The target is a TIGR03618 family F420-dependent PPOX class oxidoreductase from an Actinomycetes bacterium.

Target sequence: MSVMSSTNEKFLAILQGPYTGVLTTLFADGSPQSTPVWFLLDGDDVLFSTTAGAQKLRNIMGDGRATFAVYDPADDMSYVEVRGAIKISEDPTADTRDRIVQKHGYVDGSAFDAQGTQRFTLRLTPTKIIGR

Starting minibinder: SKIEEFFKKYPDPLKNIEKKLEDEMKTKSPEDRKKIEERKEKLLSELLRVVETNPDDEDLIFMHLAKLSDAGRGV

A model of the two together, with the target as the first chain:
Amino acid sequence: MSVMSSTNEKFLAILQGPYTGVLTTLFADGSPQSTPVWFLLDGDDVLFSTTAGAQKLRNIMGDGRATFAVYDPADDMSYVEVRGAIKISEDPTADTRDRIVQKHGYVDGSAFDAQGTQRFTLRLTPTKIIGR
Amino acid sequence: SKIEEFFKKYPDPLKNIEKKLEDEMKTKSPEDRKKIEERKEKLLSELLRVVETNPDDEDLIFMHLAKLSDAGRGV
Repeated sequence: MSVMSSTNEKFLAILQGPYTGVLTTLFADGSPQSTPVWFLLDGDDVLFSTTAGAQKLRNIMGDGRATFAVYDPADDMSYVEVRGAIKISEDPTADTRDRIVQKHGYVDGSAFDAQGTQRFTLRLTPTKIIGR
Repeated sequence: SKIEEFFKKYPDPLKNIEKKLEDEMKTKSPEDRKKIEERKEKLLSELLRVVETNPDDEDLIFMHLAKLSDAGRGV
């Protein structure tokens, strides 16, 4: 049984919401970088989409440990933190980008990328989920 | 400049968003058009601030472009 499949239903509801969260990744010297991200719960994992030039992608290439946090915008005392490791995969059709924006009510994510943008999937597999 | 590089890199998204908002405003009252223009100005200002402070975060730019395209939501 995965960490995600045994987690609280309240936490799952937040992870399924069309919210903005924060992904924290590590520079080579171990210092953190936190950036706002959109996300998608996919089975037991949390997906993100990023670009070839992104600092977060370079961070993960060097050290896959990451933390993702998101709060319920209707109740900022309700939140979920997902700790784990990220694996990178190529996404030449930008499928992950489009699945994420559809959760936010947009039809076509290519409308918001520069021409020639190369997208990658970040798959965060949880080792711990904490929340309130 | 960072702003000039942004406009060179994103001409199609910006054109498409401007056209979408212009088309939406054609069917709106003068008060609703003014409300959409105010939201558009605010969101564009926020986008340009991101471009100046976080030009390498294409994901943040992506999210701000999406929000700008929705300036008419709920109006």

All structures and outcomes here come from computation, and no affinity has been measured.

## Mutant 1: E24F

Could you say whether E24F is a favourable change for binding the target?

Prediction: Neutral, neither favourable nor harmful. Position 24 lies in the binder's second helix, where neither glutamate nor phenylalanine keeps any steady contact with the target. An aromatic ring probably has little to offer without a partner surface. The starting design remains the incumbent, the best design so far.

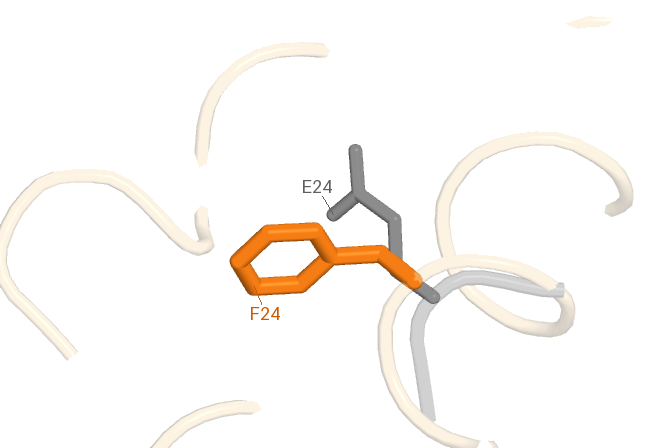
E24F, with no target residue near enough to draw; in the close-ups the old side chain is gray, the new one orange and target residues blue. Dashes in these pictures mark polar contacts in a single prediction; the text counts only contacts that most of the models share.

## Mutant 2: T27K/D70A

Would T27K/D70A disrupt binding to the target?

Prediction: No, it enhances binding. Position 27, in helix 2, stays clear of the target. Position 70, in helix 4, rests against target Y106 as either aspartate or alanine, and binder R73 gains a hydrogen bond to the backbone of target H104. Removing a charge beside an aromatic ring may ease packing, although neither change is tested alone. This mutant becomes the incumbent.

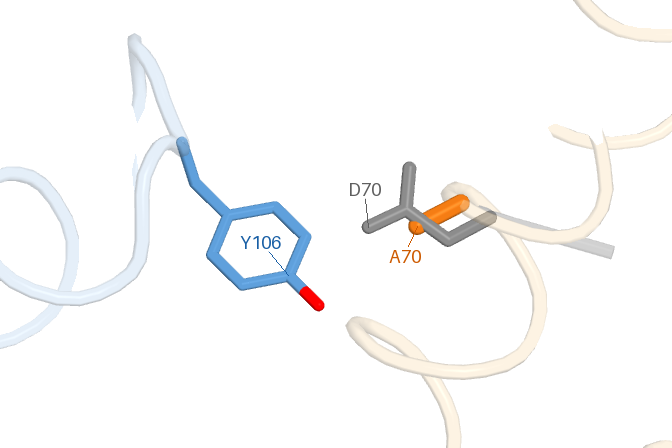
D70A beside target Y106.

## Mutant 3: L65A

Is the L65A mutant predicted to strengthen or weaken binding to the target?

Prediction: It weakens binding greatly. Binder L65, in helix 4, lies against target F112. Alanine still reaches the ring, but a methyl group covers much less of it than leucine does, so the likely cost is lost hydrophobic burial. L65 stays.

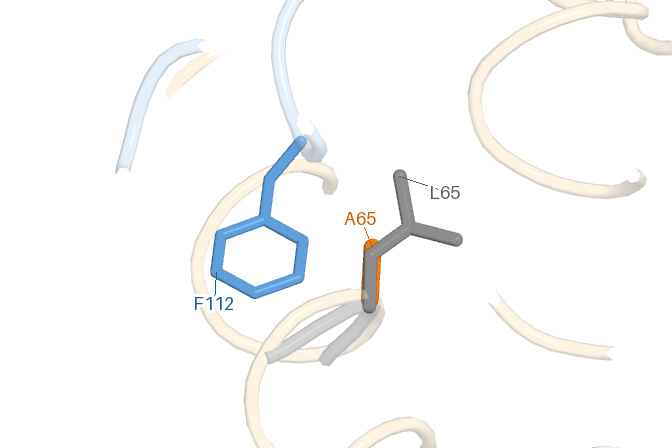
L65A next to target F112.

## Mutant 4: D59N/L60A

Would D59N/L60A help or hurt the interaction with the target?

Prediction: Hurt, and badly. In helix 4 of the incumbent, D59 hydrogen-bonds to target T50 and forms salt bridges with target K56 and R119, while L60 sits by target P36. The mutant cannot be placed on the target with confidence, so its contacts are unknown. Asparagine lacks the charge that salt bridges need, a plausible cause, but the shortened side chain at 60 may contribute. Neither change is kept.

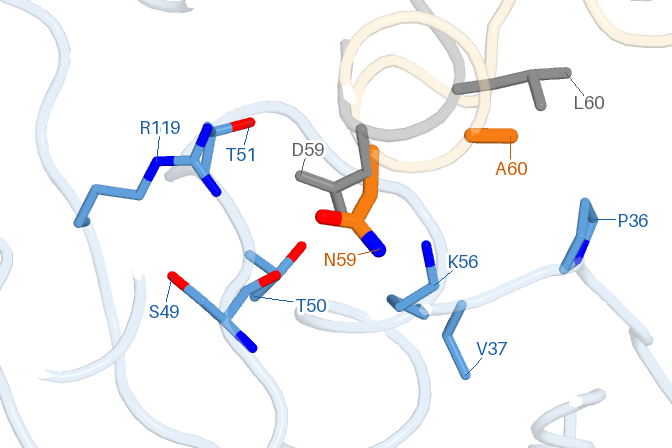
D59N/L60A with target P36, T50, K56 and R119.

## Mutant 5: Y10F

Could you let me know whether Y10F is likely to hurt the interaction with the target?

Prediction: Yes, it likely hurts it. From the loop after helix 1, binder Y10 leans on target D113 and A114. Phenylalanine retains only A114, and binder K9 loses its own contact with that residue. The missing hydroxyl may help seat the loop, though no hydrogen bond from it to the target is seen. The tyrosine is retained.

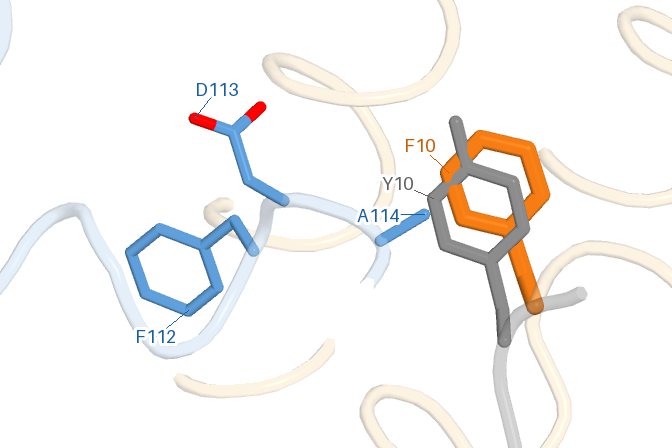
Y10F near target F112, D113 and A114.

## Mutant 6: P13N

Is P13N a favourable change for binding the target?

Prediction: Yes, favourable. Binder P13, in helix 2, simply rests on target A111, whereas asparagine hydrogen-bonds to the backbone of target A111 and D113. Nearby, binder K9 gains a main-chain hydrogen bond with target Q115, binder P11 meets Q115 too, and binder F62 reaches target R119. A small amide seems well suited to this exposed stretch of target backbone. The incumbent now carries P13N/T27K/D70A.

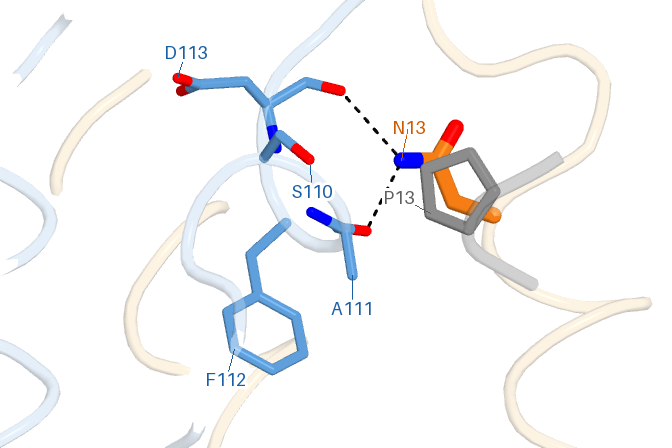
P13N alongside target residues S110 through D113.

## Mutant 7: K67L

Would K67L disrupt binding to the target?

Prediction: Yes, binding is severely disrupted. Binder K67, in helix 4, only grazes target Y106, yet with leucine there the model finds no reliable arrangement of the complex. So faint a contact does not explain so large a loss. The lysine stays.

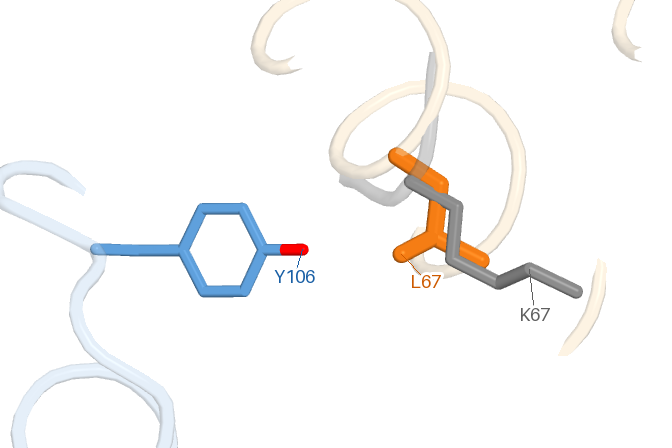
K67L laid onto the incumbent's pose, beside target Y106.

## Mutant 8: P11L

Does P11L strengthen or weaken binding to the target?

Prediction: Neither; binding stays about the same. Binder P11, in the loop before helix 2, touches target Q115, and leucine makes no lasting contact. Also lost are the main-chain bond from binder K9 to target Q115 and the contacts of binder Y10 with target D113 and binder F62 with target R119. These appear dispensable here. The incumbent stands.

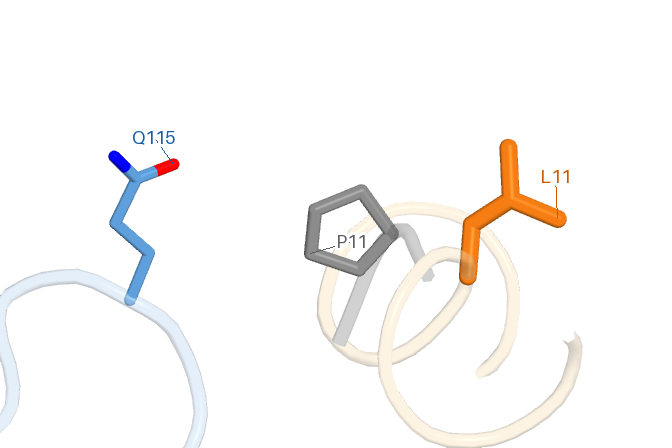
P11L near target Q115.

## Mutant 9: E58D/L65V

Would E58D/L65V help or hurt the interaction with the target?

Prediction: Hurt. Binder E58, in helix 4, hydrogen-bonds to target T51. Aspartate keeps that link and adds hydrogen bonds to target T50 and the T51 backbone, plus a salt bridge with target K56. Valine at 65 still meets target F112. Elsewhere a few packing contacts appear, but binder N13 loses its bonds to the target backbone and binder I17 leaves F112.

The gains around position 58 may be outweighed by poorer packing around F112, which would agree with L65A, but the changes are not separated. Both are discarded.

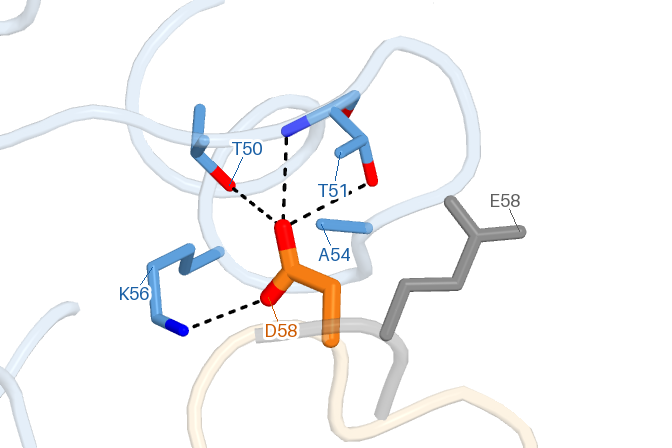
E58D with target T50, T51, A54 and K56.

## Mutant 10: E58M

Is E58M likely to hurt the interaction with the target?

Prediction: Yes, it likely hurts it a great deal. Methionine is similar in length to glutamate but has no carboxylate. The hydrogen bond to target T51 disappears, and the new side chain merely brushes target T51 and A114. This suggests that the site needs a polar partner for the threonine. E58 is kept.

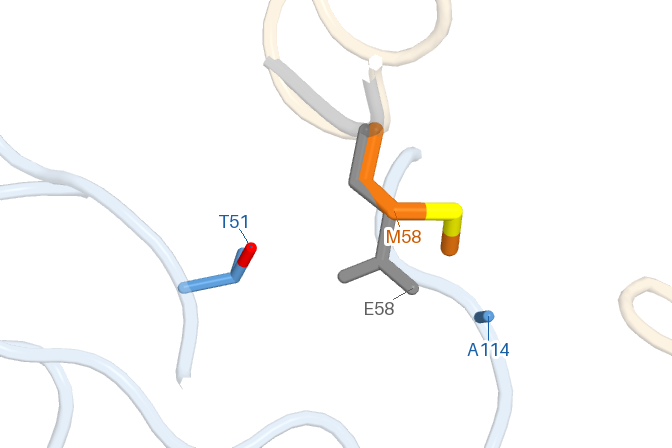
E58M near target T51 and A114.

## Mutant 11: K9W/A66L

Could you say whether K9W/A66L is a favourable change for binding the target?

Prediction: No, highly unfavourable. At position 9, in helix 1, tryptophan preserves the main-chain bond with target Q115 but gives up the contact with target A114. Binder A66, in helix 4, nestles among target W38, Y106 and F112, and its backbone hydrogen-bonds to Y106. Leucine touches the same rings without that bond, and binder N13 loses its bond to target D113. Extra bulk may push the helix outward, though K9W could share the blame. The incumbent is unchanged.

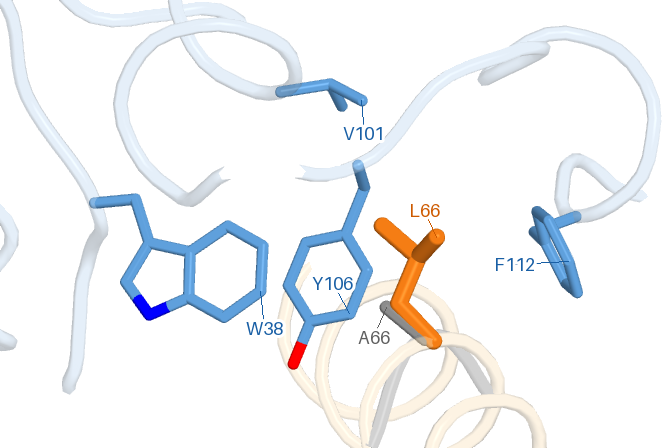
A66L among target W38, V101, Y106 and F112.

## Mutant 12: K9N/A66F

Would K9N/A66F disrupt binding to the target?

Prediction: Yes, binding is badly disrupted. Asparagine at 9 likewise holds target Q115 through the main chain and lets go of target A114. Phenylalanine at 66 extends beyond the aromatic cluster to target V101 and H104, but the backbone bond to target Y106 is lost, as are the bonds from binder N13 to the target backbone. Touching more residues need not mean fitting better. Crowding is plausible, but position 9 again confounds the result, and neither change is adopted.

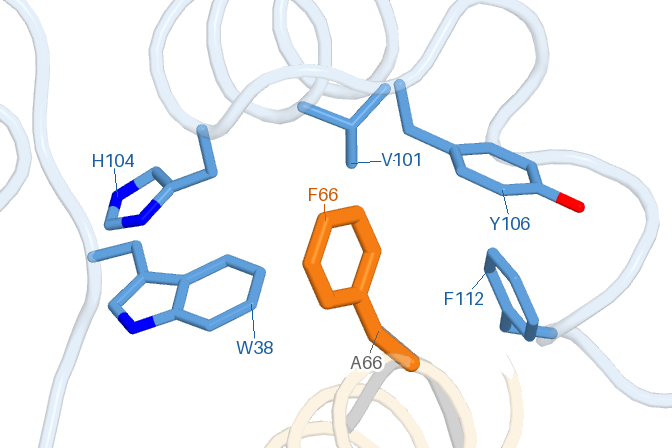
A66F with target W38, V101, H104, Y106 and F112.

## Mutant 13: Y10E/R73L

Is Y10E/R73L predicted to strengthen or weaken binding to the target?

Prediction: It weakens binding sharply. Glutamate at 10 keeps target A114 but not D113, whose negative charge may repel it, and the binder's contacts with target Q115 lapse. In the incumbent's C-terminal loop, R73 lies against target Y106 and hydrogen-bonds to the backbone of target H104 and G105. Leucine cannot supply such bonds from its side chain and drifts out of contact. Either change could be costly, and both are dropped.

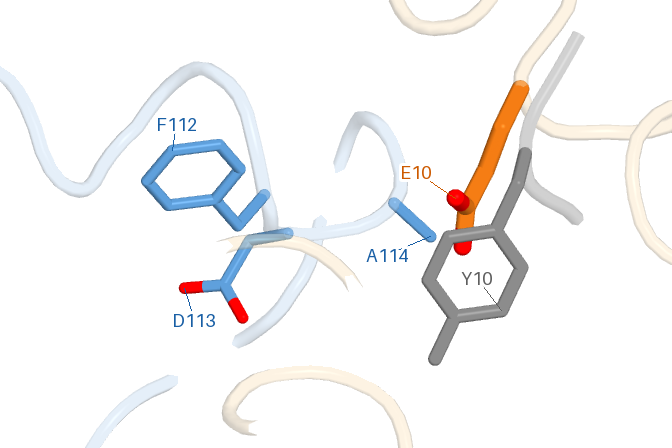
Y10E near target F112, D113 and A114.

## Mutant 14: L60I/A66V

Would L60I/A66V help or hurt the interaction with the target?

Prediction: Hurt. Isoleucine at 60 sits more firmly on target P36 than leucine, which only skims it. Valine at 66 still meets target W38, Y106 and F112, but the backbone bond to Y106 goes, along with contacts to target Q115. Every larger residue tried at 66 loses that bond, hinting at a tight space, though each comes with a second change. Both new residues here are also beta-branched, which helices tend to disfavour. L60 and A66 remain.

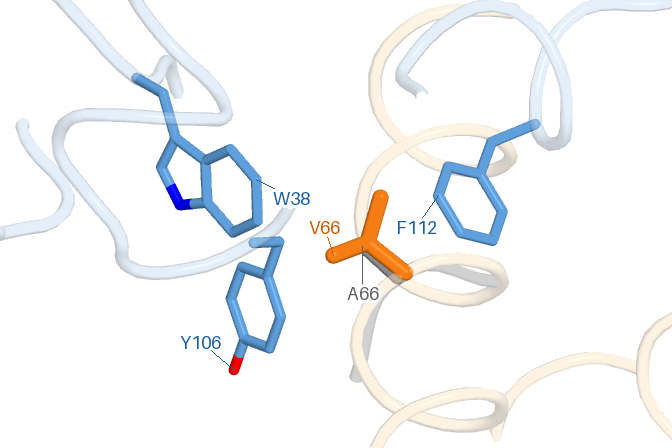
A66V among target W38, Y106 and F112.

## Mutant 15: R73T

Could you let me know whether R73T is likely to hurt the interaction with the target?

Prediction: Yes, it likely hurts it severely. Threonine loses the arginine's hold on target H104, G105 and Y106. Farther off, binder N13 loses its hydrogen bonds to the target and binder I17 leaves target F112, although binder Y10 now touches that ring. Since polar threonine and nonpolar leucine both lose contact, arginine's reach and its hydrogen-bond donors are probably needed together. R73 is retained.

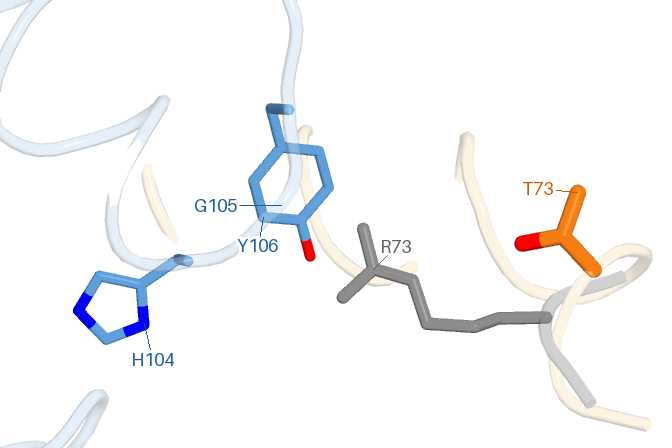
R73T beside target H104, G105 and Y106.

## Mutant 16: M63Y

Is M63Y a favourable change for binding the target?

Prediction: No, very unfavourable. Binder M63, in helix 4, lies along the target strand at P36 and V37 and against the adjoining W38. Tyrosine gains a hydrogen bond to the W38 backbone but leaves P36, and binder F62 loses target R119. A flexible methionine probably follows this surface better than a rigid ring, and the new bond does not compensate. M63 stays.

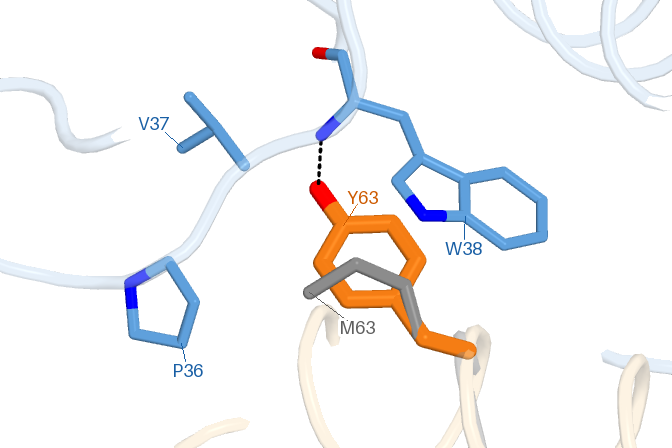
M63Y against target P36, V37 and W38.

## Mutant 17: P11K

Would P11K disrupt binding to the target?

Prediction: No, binding looks undisturbed. Lysine gives up the proline's contact with target Q115, and the same contacts of binder K9, Y10 and F62 vanish as with P11L. Similar results for a charged and a hydrophobic residue suggest a tolerant position. With nothing gained, the incumbent stands.

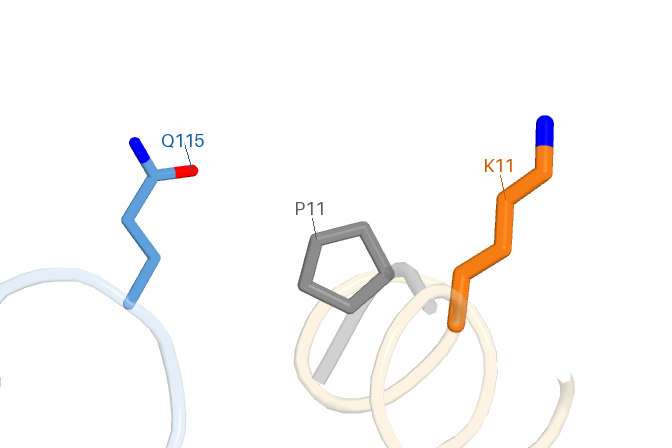
P11K near target Q115.

## Mutant 18: E58I/L60V

Does E58I/L60V strengthen or weaken binding to the target?

Prediction: It weakens binding greatly. Valine at 60 settles on target P36, but isoleucine at 58 cannot form the glutamate's hydrogen bond and hardly reaches target T51. The resemblance to E58M points to position 58, although the valine may add to the loss. Neither change is carried forward.

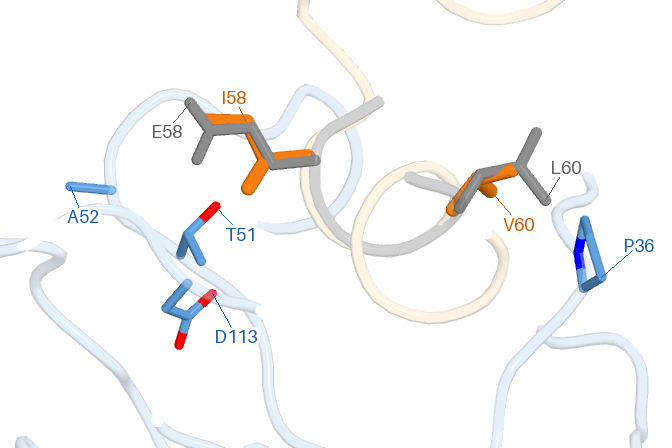
E58I/L60V with target P36, T51, A52 and D113.

## The resulting design

The best design overall is mutant 6, carrying P13N/T27K/D70A. Its predicted binding is far better than that of the starting design, and its interface is modelled with confidence.

Final sequence: SKIEEFFKKYPDNLKNIEKKLEDEMKKKSPEDRKKIEERKEKLLSELLRVVETNPDDEDLIFMHLAKLSAAGRGV

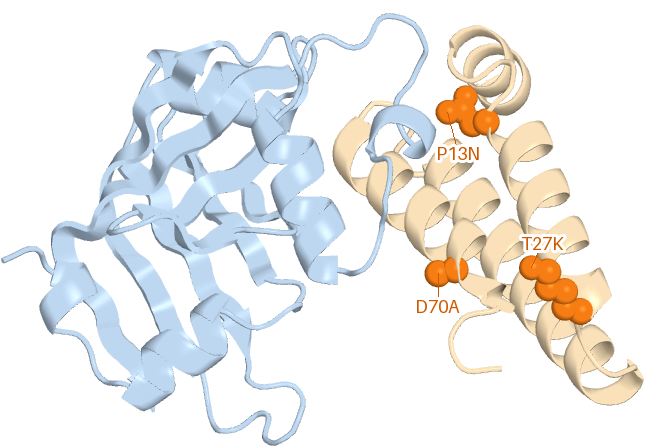
The final complex, with the target pale blue, the binder pale orange and the side chains that differ from the start as orange spheres.

## What this target wants

The predictions favour a binder whose helix 4 carries most of the interface, with polar residues at one end and nonpolar packing along its length. They favour E58 against target T51 and, less directly tested, an acidic D59 between target K56 and R119. Flexible M63 suits target P36 to W38, a full-sized L65 covers target F112, and a small A66 appears to fit best among the aromatic rings. Binder F62, I17 and S69 also contact F112, but are never varied.

On either side of this core, the predictions favour hydrogen bonds to the target's backbone, from N13 to target A111 and D113 and from R73 to target H104 and G105. They also prefer tyrosine at binder position 10, lysine at 67 for reasons the contacts leave open, and the T27K/D70A pair. Binder positions 11 and 24 tolerate the changes tried.

The predictions argue against nonpolar residues at binder position 58, a ring at 63, and shorter side chains at 65 or 73. On evidence from paired changes only, they also discourage removing the charge at 59 or adding bulk at 66.